# Shaping a minibinder for a bacterial STAS domain

The binder covers a two-part surface on a bacterial STAS domain-containing protein: a stretch of loops, and a helical face that mixes aromatic and charged side chains. All structures and outcomes here are computed, and none has been checked by experiment.

Target sequence: MTLKIEKVSDGRKTVVRLSGRLRSEHLDELKTQIDGDQSRIALDLDGVTLVDVEVIRFLNACEESGVDLLNCWPYIREWMLREQH

Starting binder, 93 residues: SKVRSRTVLEQFLRILDKVEERYPEAVKAAKEFIEAIISGRKSREELLRENEKFVRAAQAIEGDADMEKALGYLNFLGWAIKEQGLTAAFYYQ

The predicted pose of the binder on its target:
């Protein structure tokens, strides 16, 4: 197990901070952590060291649903863009 | 897509510089791999085979955050070569 998930809520915004390897096997757990009003959720990706294509698809879906993606590394952004059709 | 592939390769090179003292032979080989992508001297199939070798080697290394980020870049490059046809022509568009 190589992923750490930390949630911090200060009033109406929840920041979910991710550290380590984020793989497709973690997505079910992550989905339970971000269930609810997507416009009030941000994912902080600064500590994410590894992703796979299934995670890239998930991140695109999150952003379409209103989740803010914070501190996203440039290769992740480029991958998200290219995967989007 | 635009010229973002050059930026990603430059960032990958910066990560490789961070780990060079710890993994000098791997970094040398990875830099040669990046040069092959840019120059177009290798086929898509050759690049995929080489990319898979780097991914396997990087996966065996745990507890090194810079190497884990390098693995993320390698995963993206492998996908781009396979699904997007990343070659010299693609890179220089």
């Amino acid at each position: 197990m190589t992923l750490k998930i930390e949630k911090v809520s200060d009033g109406r915004k929840t920041v979910v901070r991710l550290s380590g390897r984020l793989r497709s096997e973690h997505l079910d757990e992550l989905k339970t952590q971000i269930d609810g009003d997507q416009s009030r959720i941000a994912l902080d990706l600064d500590g994410v060291t590894l992703v796979d294509v299934e995670v890239i698809r998930f991140l695109n879906a999150c952003e379409e649903s209103g989740v803010d993606l914070l501190n996203c590394w440039p290769y992740i952004r480029e991958w998200m863009l290219r995967e989007q059709h | 897509s635009k010229v973002r592939s050059r930026t990603v390769l430059e960032q990958f090179l910066r990560i490789l510089d961070k780990v060079e003292e710890r993994y000098p032979e791997a970094v040398k080989a990875a830099k040669e791999f990046i040069e092959a992508i840019i120059s177009g001297r290798k086929s898509r199939e050759e690049l995929l085979r080489e990319n898979e070798k780097f991914v396997r080697a990087a996966q065996a290394i745990e507890g090194d955050a810079d190497m884990e980020k390098a693995l993320g870049y390698l995963n993206f490059l492998g996908w781009a070569i396979k699904e997007q046809g990343l070659t010299a022509a693609f890179y220089y568009q």

The target's loops supply Arg21, Thr49, Leu50 and Trp73, while its helical face runs from Pro74 to Glu83. The binder meets them mainly through helices 1 and 4. Every replacement is in the binder, and each design is built from and compared with the best design so far.

## Design 1

Problem: Is Phe90→Asp harmful or helpful?

Solution: Neither, the prediction suggests. Phe90, in helix 5, rests against target Arg82, whereas aspartate finds no lasting partner despite its complementary charge. That contact seems dispensable here, but with nothing gained, the starting design stays.

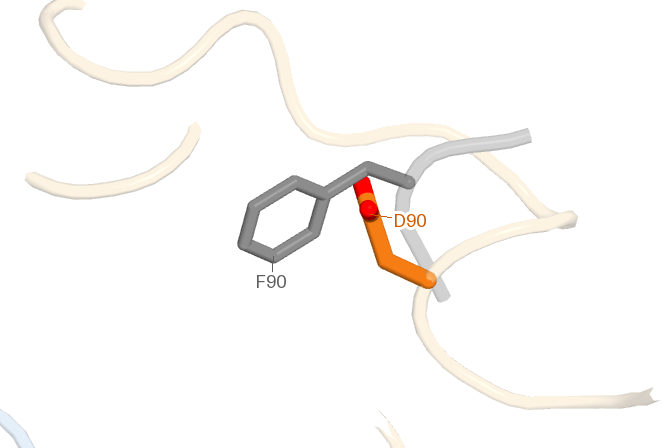
Phe90→Asp, with the old binder laid onto the new pose, the old side chain gray and the new orange; target residues, blue in other close-ups, are too distant to appear. Here and below, any dashes link polar atoms that lie close in one sampled model; some don't hold up in repeat predictions, and the text doesn't count them.

## Design 2

Problem: Up, down or flat: where does Leu71→Ile + Gly72→Tyr send predicted binding?

Solution: Far down, with no reliable bound arrangement. Beforehand, Leu71 in helix 4 lies against target Leu50, and Gly72 grazes target Thr49, Leu50, Tyr75 and Trp79. A tyrosine ring may not fit where glycine sits so close, though isoleucine could share the blame. Neither is kept.

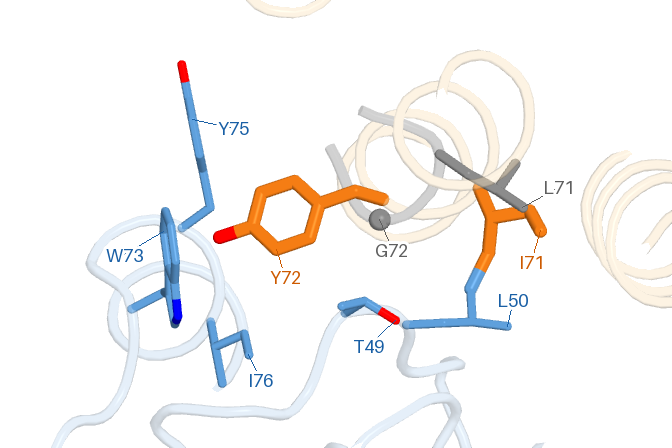
Leu71→Ile + Gly72→Tyr beside target Thr49, Leu50, Trp73 and Tyr75.

## Design 3

Problem: The claim is that Ala65→His makes a better binder. Agree or disagree?

Solution: Disagree; predicted binding is about equal. Alanine in helix 4 only brushes target Thr49, and the larger histidine settles against it. The added contact apparently counts for little, and Ala65 stays.

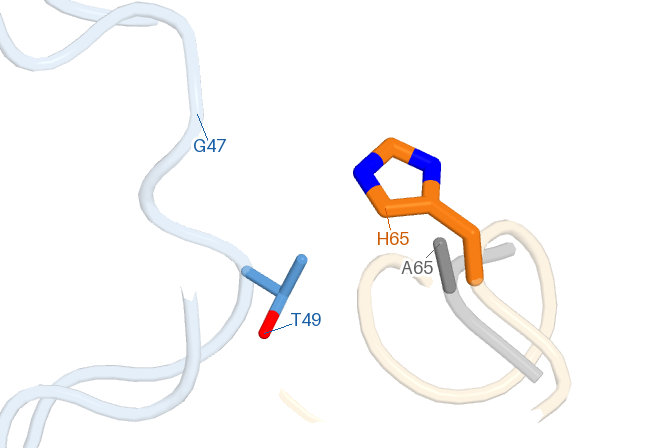
Ala65→His near target Gly47 and Thr49.

## Design 4

Problem: Does Lys69→Arg harm or help?

Solution: It is predicted to help. Both side chains reach from helix 4 to lie against target Thr49 and Trp73, but arginine also hydrogen-bonds to the backbone of target Asp46. Its broad guanidinium group keeps the positive charge and probably reaches the loop's carbonyl oxygens more easily. Arg69 is carried forward.

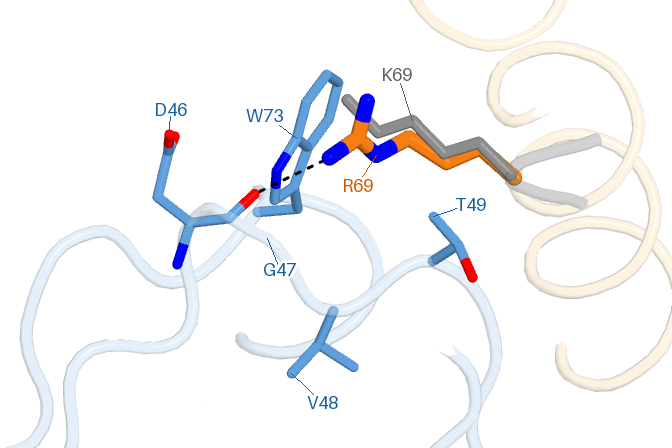
Lys69→Arg with target Asp46, Val48, Thr49 and Trp73.

## Design 5

Problem: Is predicted binding up, down or flat after Tyr73→Ala?

Solution: Down. Alanine in helix 4 still touches target Tyr75, and binder Thr7, Gln11 and Phe90 gain contacts with target Pro74, Trp73 and Arg82, respectively. These apparently cannot make up for losing a broad aromatic surface against the target's ring. Tyr73 stays.

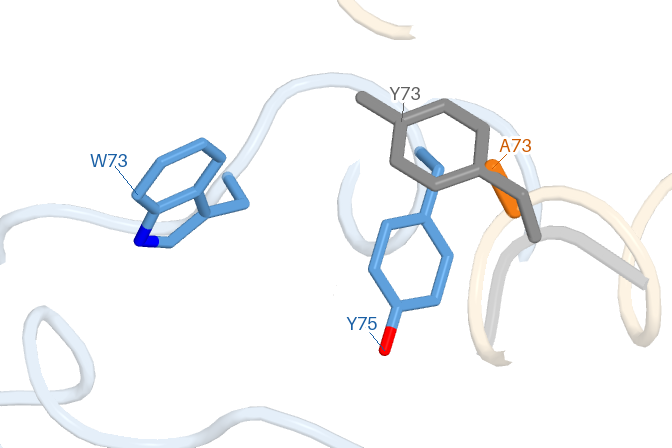
Tyr73→Ala beside target Trp73 and Tyr75.

## Design 6

Problem: Agree or disagree: Arg4→Lys + Phe76→Arg + Ala89→Asp improves binding?

Solution: Disagree; the prediction is far worse, with no trustworthy placement of the binder. Beforehand, Phe76 in helix 4 nestles among target Tyr75, Glu78, Trp79 and Arg82. Binder Arg4 skims target Glu78 and Leu81, and Ala89 in helix 5 makes a backbone hydrogen bond to target Arg82. Burying a charge in place of Phe76 is a plausible cause, but it is not tested alone. All three are dropped.

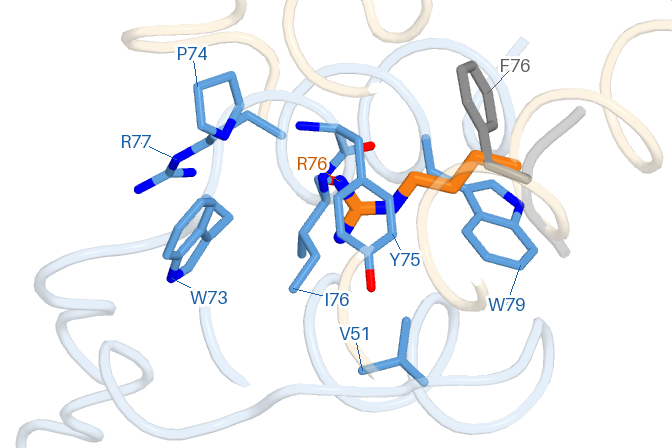
Phe76→Arg laid onto the earlier design's pose, with target residues including Trp73, Tyr75 and Trp79.

## Design 7

Problem: Is Gln11→Ser harmful or helpful?

Solution: Helpful, according to the prediction. Both residues touch target Pro74 from helix 1. A shorter side chain may sit more easily beside the rigid proline ring, but the contacts do not explain the gain. Ser11 is carried forward.

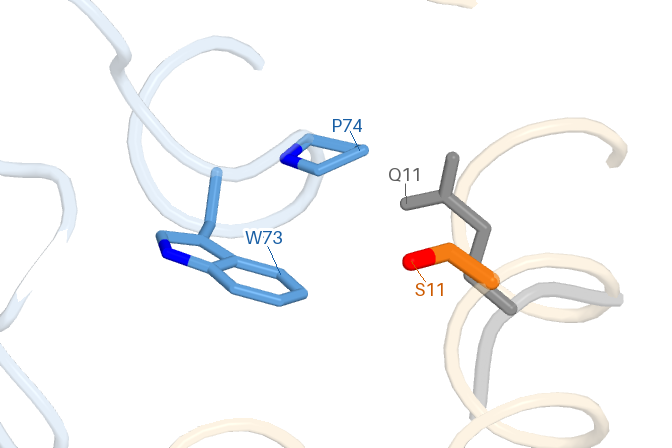
Gln11→Ser near target Trp73 and Pro74.

## Design 8

Problem: Does Arg4→Asp + Ile61→Val + Arg69→Met leave predicted binding up, down or flat?

Solution: Sharply down. Methionine cannot donate arginine's hydrogen bond to target Asp46, and it leaves target Thr49 and Trp73 for Tyr75 as the binder shifts. Binder loop positions 4 and 61 lose their faint contacts, while Ser5, Val8 and Glu68 lose contacts with target Arg82, Pro74 and Arg21, respectively. Removing Arg69 likely contributes, though the effects cannot be separated. None is kept.

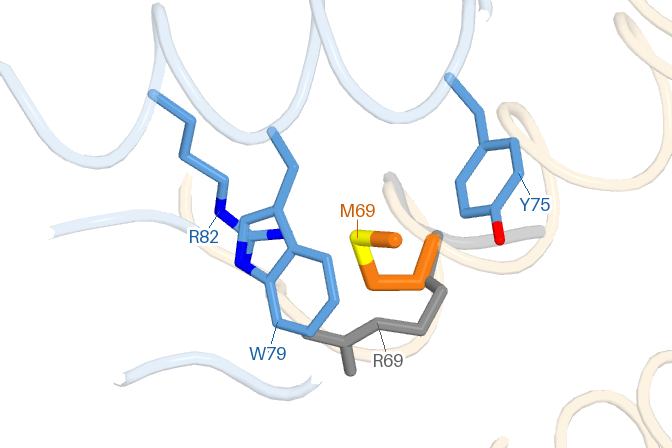
Arg69→Met, with the old binder laid onto the new pose, beside target Tyr75, Trp79 and Arg82.

## Design 9

Problem: The claim is that Arg4→Gly + Ser5→Ile + Glu68→Asp beats the best design so far. Agree or disagree?

Solution: Agree, it is predicted to bind better. In the binder's opening loop, Gly4 makes a backbone hydrogen bond to target Glu78, and Val3 now meets target Arg77 and Glu78. Ile5 trades serine's hydrogen bond to target Arg82 for packing against it.

In helix 4, the shorter Asp68 keeps the salt bridge to target Arg21 and still touches target Thr49, though without the hydrogen bond. Binder Arg69 adds a bond to the backbone of target Val48. Glycine's flexibility may let the opening loop lie closer, but the credit belongs to the set, and all three are carried forward.

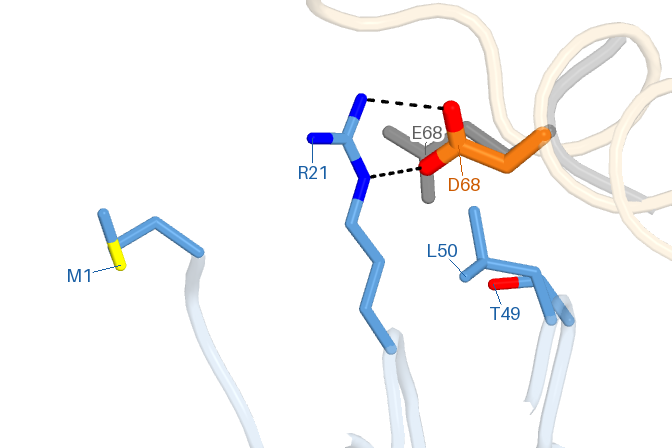
Glu68→Asp with target Met1, Arg21, Thr49 and Leu50.

## Design 10

Problem: Is Val3→Lys + Arg69→Tyr + Phe76→Leu harmful or helpful?

Solution: Very harmful, as modelled. Lys3 loses valine's hold on target Pro74, Arg77 and Glu78. Tyr69 lies against target Trp73 and Tyr75 without arginine's backbone bonds, and Leu76 reaches only target Glu78 and Trp79. The binder shifts, and its Gly4, Ile5 and Val8 lose contacts too. Both parts of the interface seem to loosen at once, and the set is dropped.

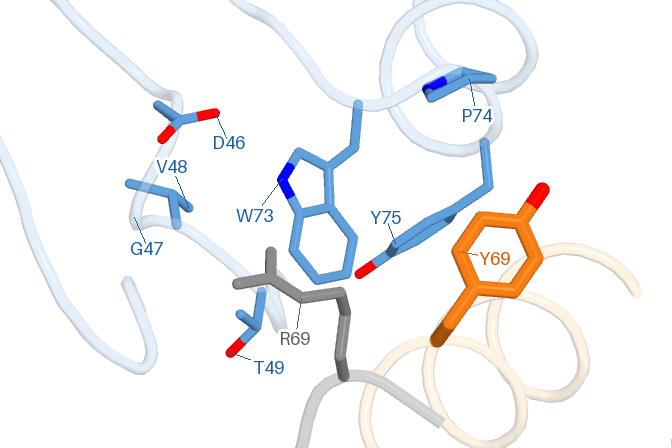
Arg69→Tyr with target Asp46 to Thr49 and Trp73 to Tyr75.

## Design 11

Problem: Up, down or flat: how does Asp68→Glu affect predicted binding?

Solution: Far down, and no dependable complex emerges. Asp68 pairs with target Arg21 and touches target Thr49, and glutamate offers the same charge on a longer arm. Earlier designs accommodate Glu68, so the contacts do not explain this drop, which may depend on the surrounding sequence. Asp68 stays.

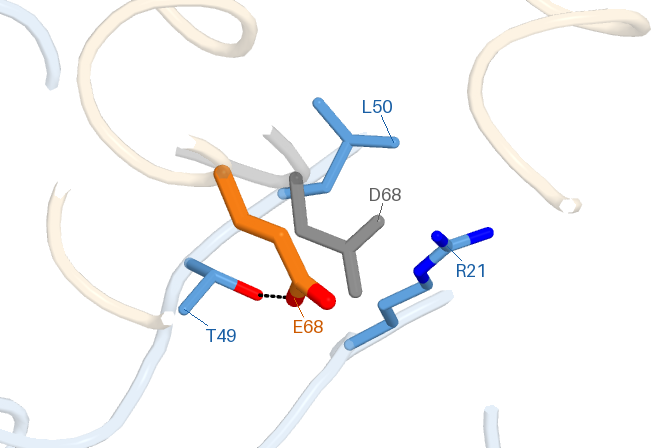
Asp68→Glu beside target Arg21, Thr49 and Leu50.

## Design 12

Problem: Agree or disagree: Ser1→Arg + Phe76→His makes a better binder?

Solution: Disagree; predicted binding is much worse, and the binder's position is uncertain. Ser1, at the binder's tip, only grazes target Leu81, whereas Phe76 is well surrounded on the target helix. Histidine's smaller, more polar ring is therefore the likelier cause, although the pair leaves that unproven. Neither is kept.

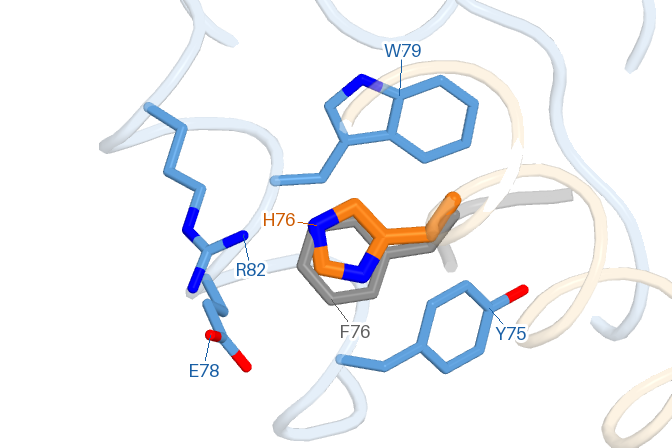
Phe76→His among target Tyr75, Glu78, Trp79 and Arg82.

## Design 13

Problem: Does Leu71→Met harm or help?

Solution: Neither, by the prediction. Flexible, nonpolar methionine covers target Leu50 as leucine does, and binder Trp79 picks up a contact with target Val53. Either hydrophobic side chain seems adequate, and Leu71 stays.

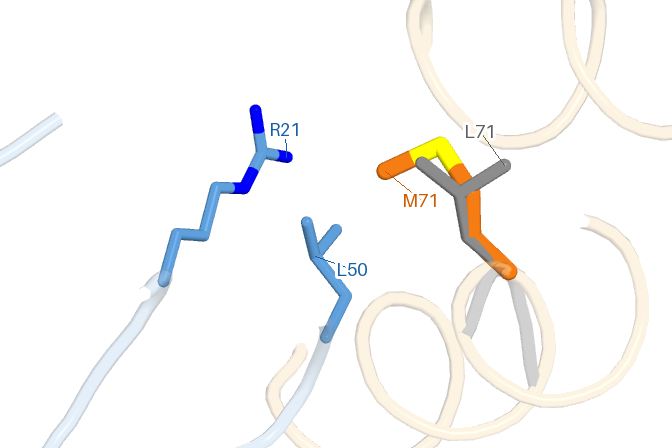
Leu71→Met near target Arg21 and Leu50.

## Design 14

Problem: Is predicted binding up, down or flat after Phe76→Leu?

Solution: Far down. Leucine still touches target Tyr75, Glu78 and Trp79 but misses Arg82. Binder Ile5 also loses that arginine, and Arg69 loses its bond to target Val48, although Asp68 gains one to target Thr49. This single replacement suggests that hydrophobicity is not enough and that the site favors phenylalanine's large, flat ring. Phe76 stays.

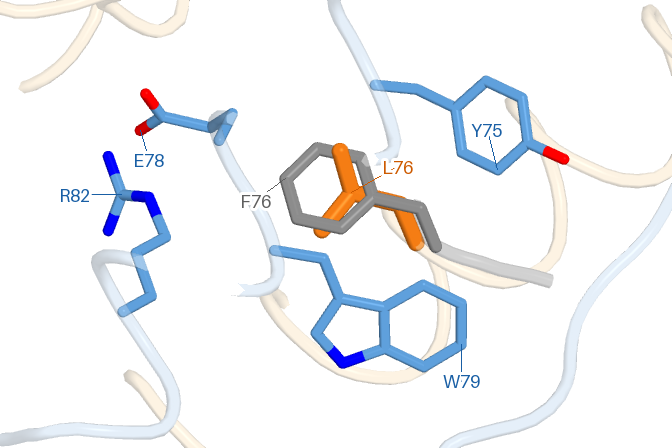
Phe76→Leu among target Tyr75, Glu78, Trp79 and Arg82.

## Design 15

Problem: The claim is that Ser11→Asp + Glu21→Lys + Asp68→Glu improves binding. Agree or disagree?

Solution: Disagree; the prediction is about equal. In helix 1, Asp11 only brushes target Trp73 and Pro74, and position 21 has no steady target partner before or after. Glu68 forms a salt bridge with target Arg21 and a hydrogen bond with target Thr49, while binder Trp79 reaches target Val53. Glutamate is thus tolerated here, unlike in design 11, for reasons the contacts leave unclear. The set is not kept.

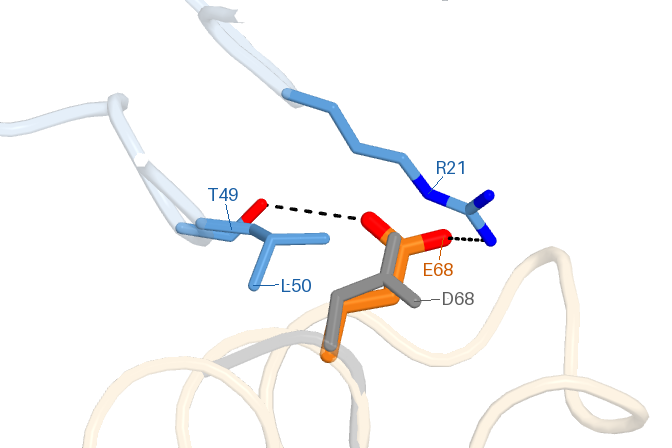
Asp68→Glu with target Arg21, Thr49 and Leu50.

## Design 16

Problem: Is Phe54→Ala + Asn75→Ser harmful or helpful?

Solution: Helpful, the prediction suggests. Position 54, in helix 3, makes no lasting target contact either way. In helix 4, Asn75 leans on target Trp79, while serine only skims it and target Leu50. Binder Asp68 gains a hydrogen bond to target Thr49. Smaller side chains may let helix 4 settle better, but neither replacement can be credited alone. Both are carried forward.

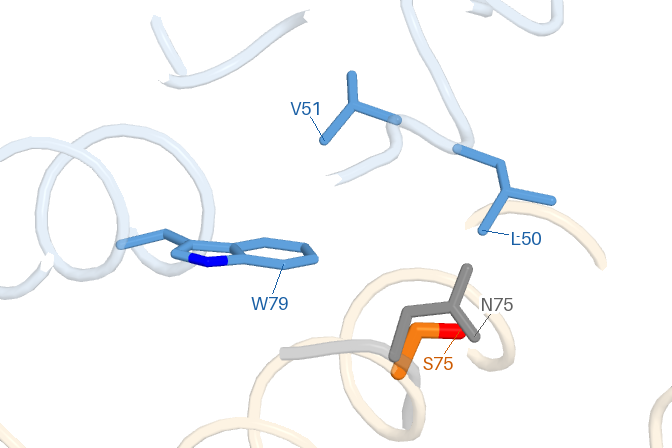
Asn75→Ser near target Leu50, Val51 and Trp79.

## Design 17

Problem: Up, down or flat: where does Gly72→Tyr + Tyr73→Met send predicted binding?

Solution: Far down, with no convincing bound arrangement. Beforehand, Gly72 lies close to target Thr49, Leu50 and Tyr75, and binder Tyr73 rests on that same tyrosine. Crowding at position 72 would agree with design 2, and a cost for losing the ring at 73 would agree with design 5. Neither replacement is kept.

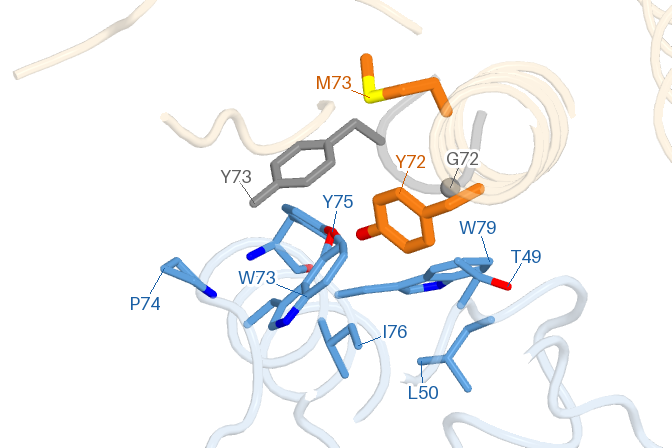
Gly72→Tyr + Tyr73→Met with target residues including Thr49, Leu50, Trp73, Tyr75 and Trp79.

## What the target wants

Design 16 is the best overall, with a confidently modelled interface and far better predicted binding than the start. It carries Arg4→Gly + Ser5→Ile + Gln11→Ser + Phe54→Ala + Glu68→Asp + Lys69→Arg + Asn75→Ser.

Final sequence: SKVGIRTVLESFLRILDKVEERYPEAVKAAKEFIEAIISGRKSREELLRENEKAVRAAQAIEGDADMDRALGYLSFLGWAIKEQGLTAAFYYQ

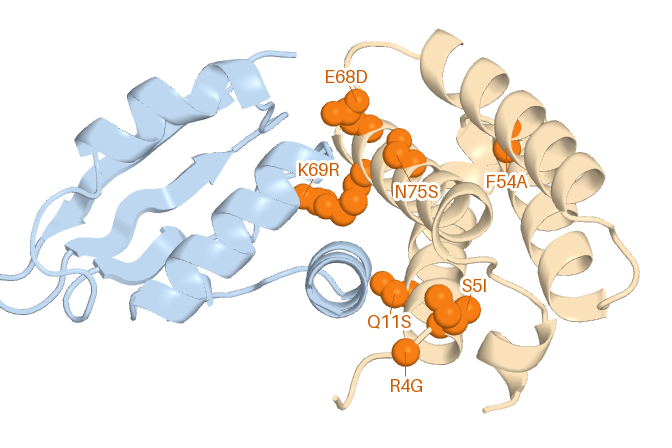
The final complex, with the target pale blue, the binder pale orange and side chains that differ from the start as orange spheres.

Against the target's helical face, the predictions favor aromatic rings on binder helix 4: Phe76 among target Tyr75, Glu78, Trp79 and Arg82, and Tyr73 against target Tyr75. Binder Trp79 also covers this face, though it is never varied.

Against the target's loops, they favor arginine at binder position 69, bonding to the backbone of target Asp46 and Val48, and leucine or methionine at 71 over target Leu50. An acid at binder position 68 pairs with target Arg21: aspartate serves in the best design, while glutamate's result depends on the rest of the sequence.

Elsewhere on the binder, the predictions favor serine at 11. Gly4, Ile5, Ala54 and Ser75 have support only as members of combined replacements. The changes they argue against are leucine at 76 and alanine at 73 and, less certainly because other replacements accompany them, a polar or charged residue at 76, a bulky ring in place of Gly72, and giving up Arg69.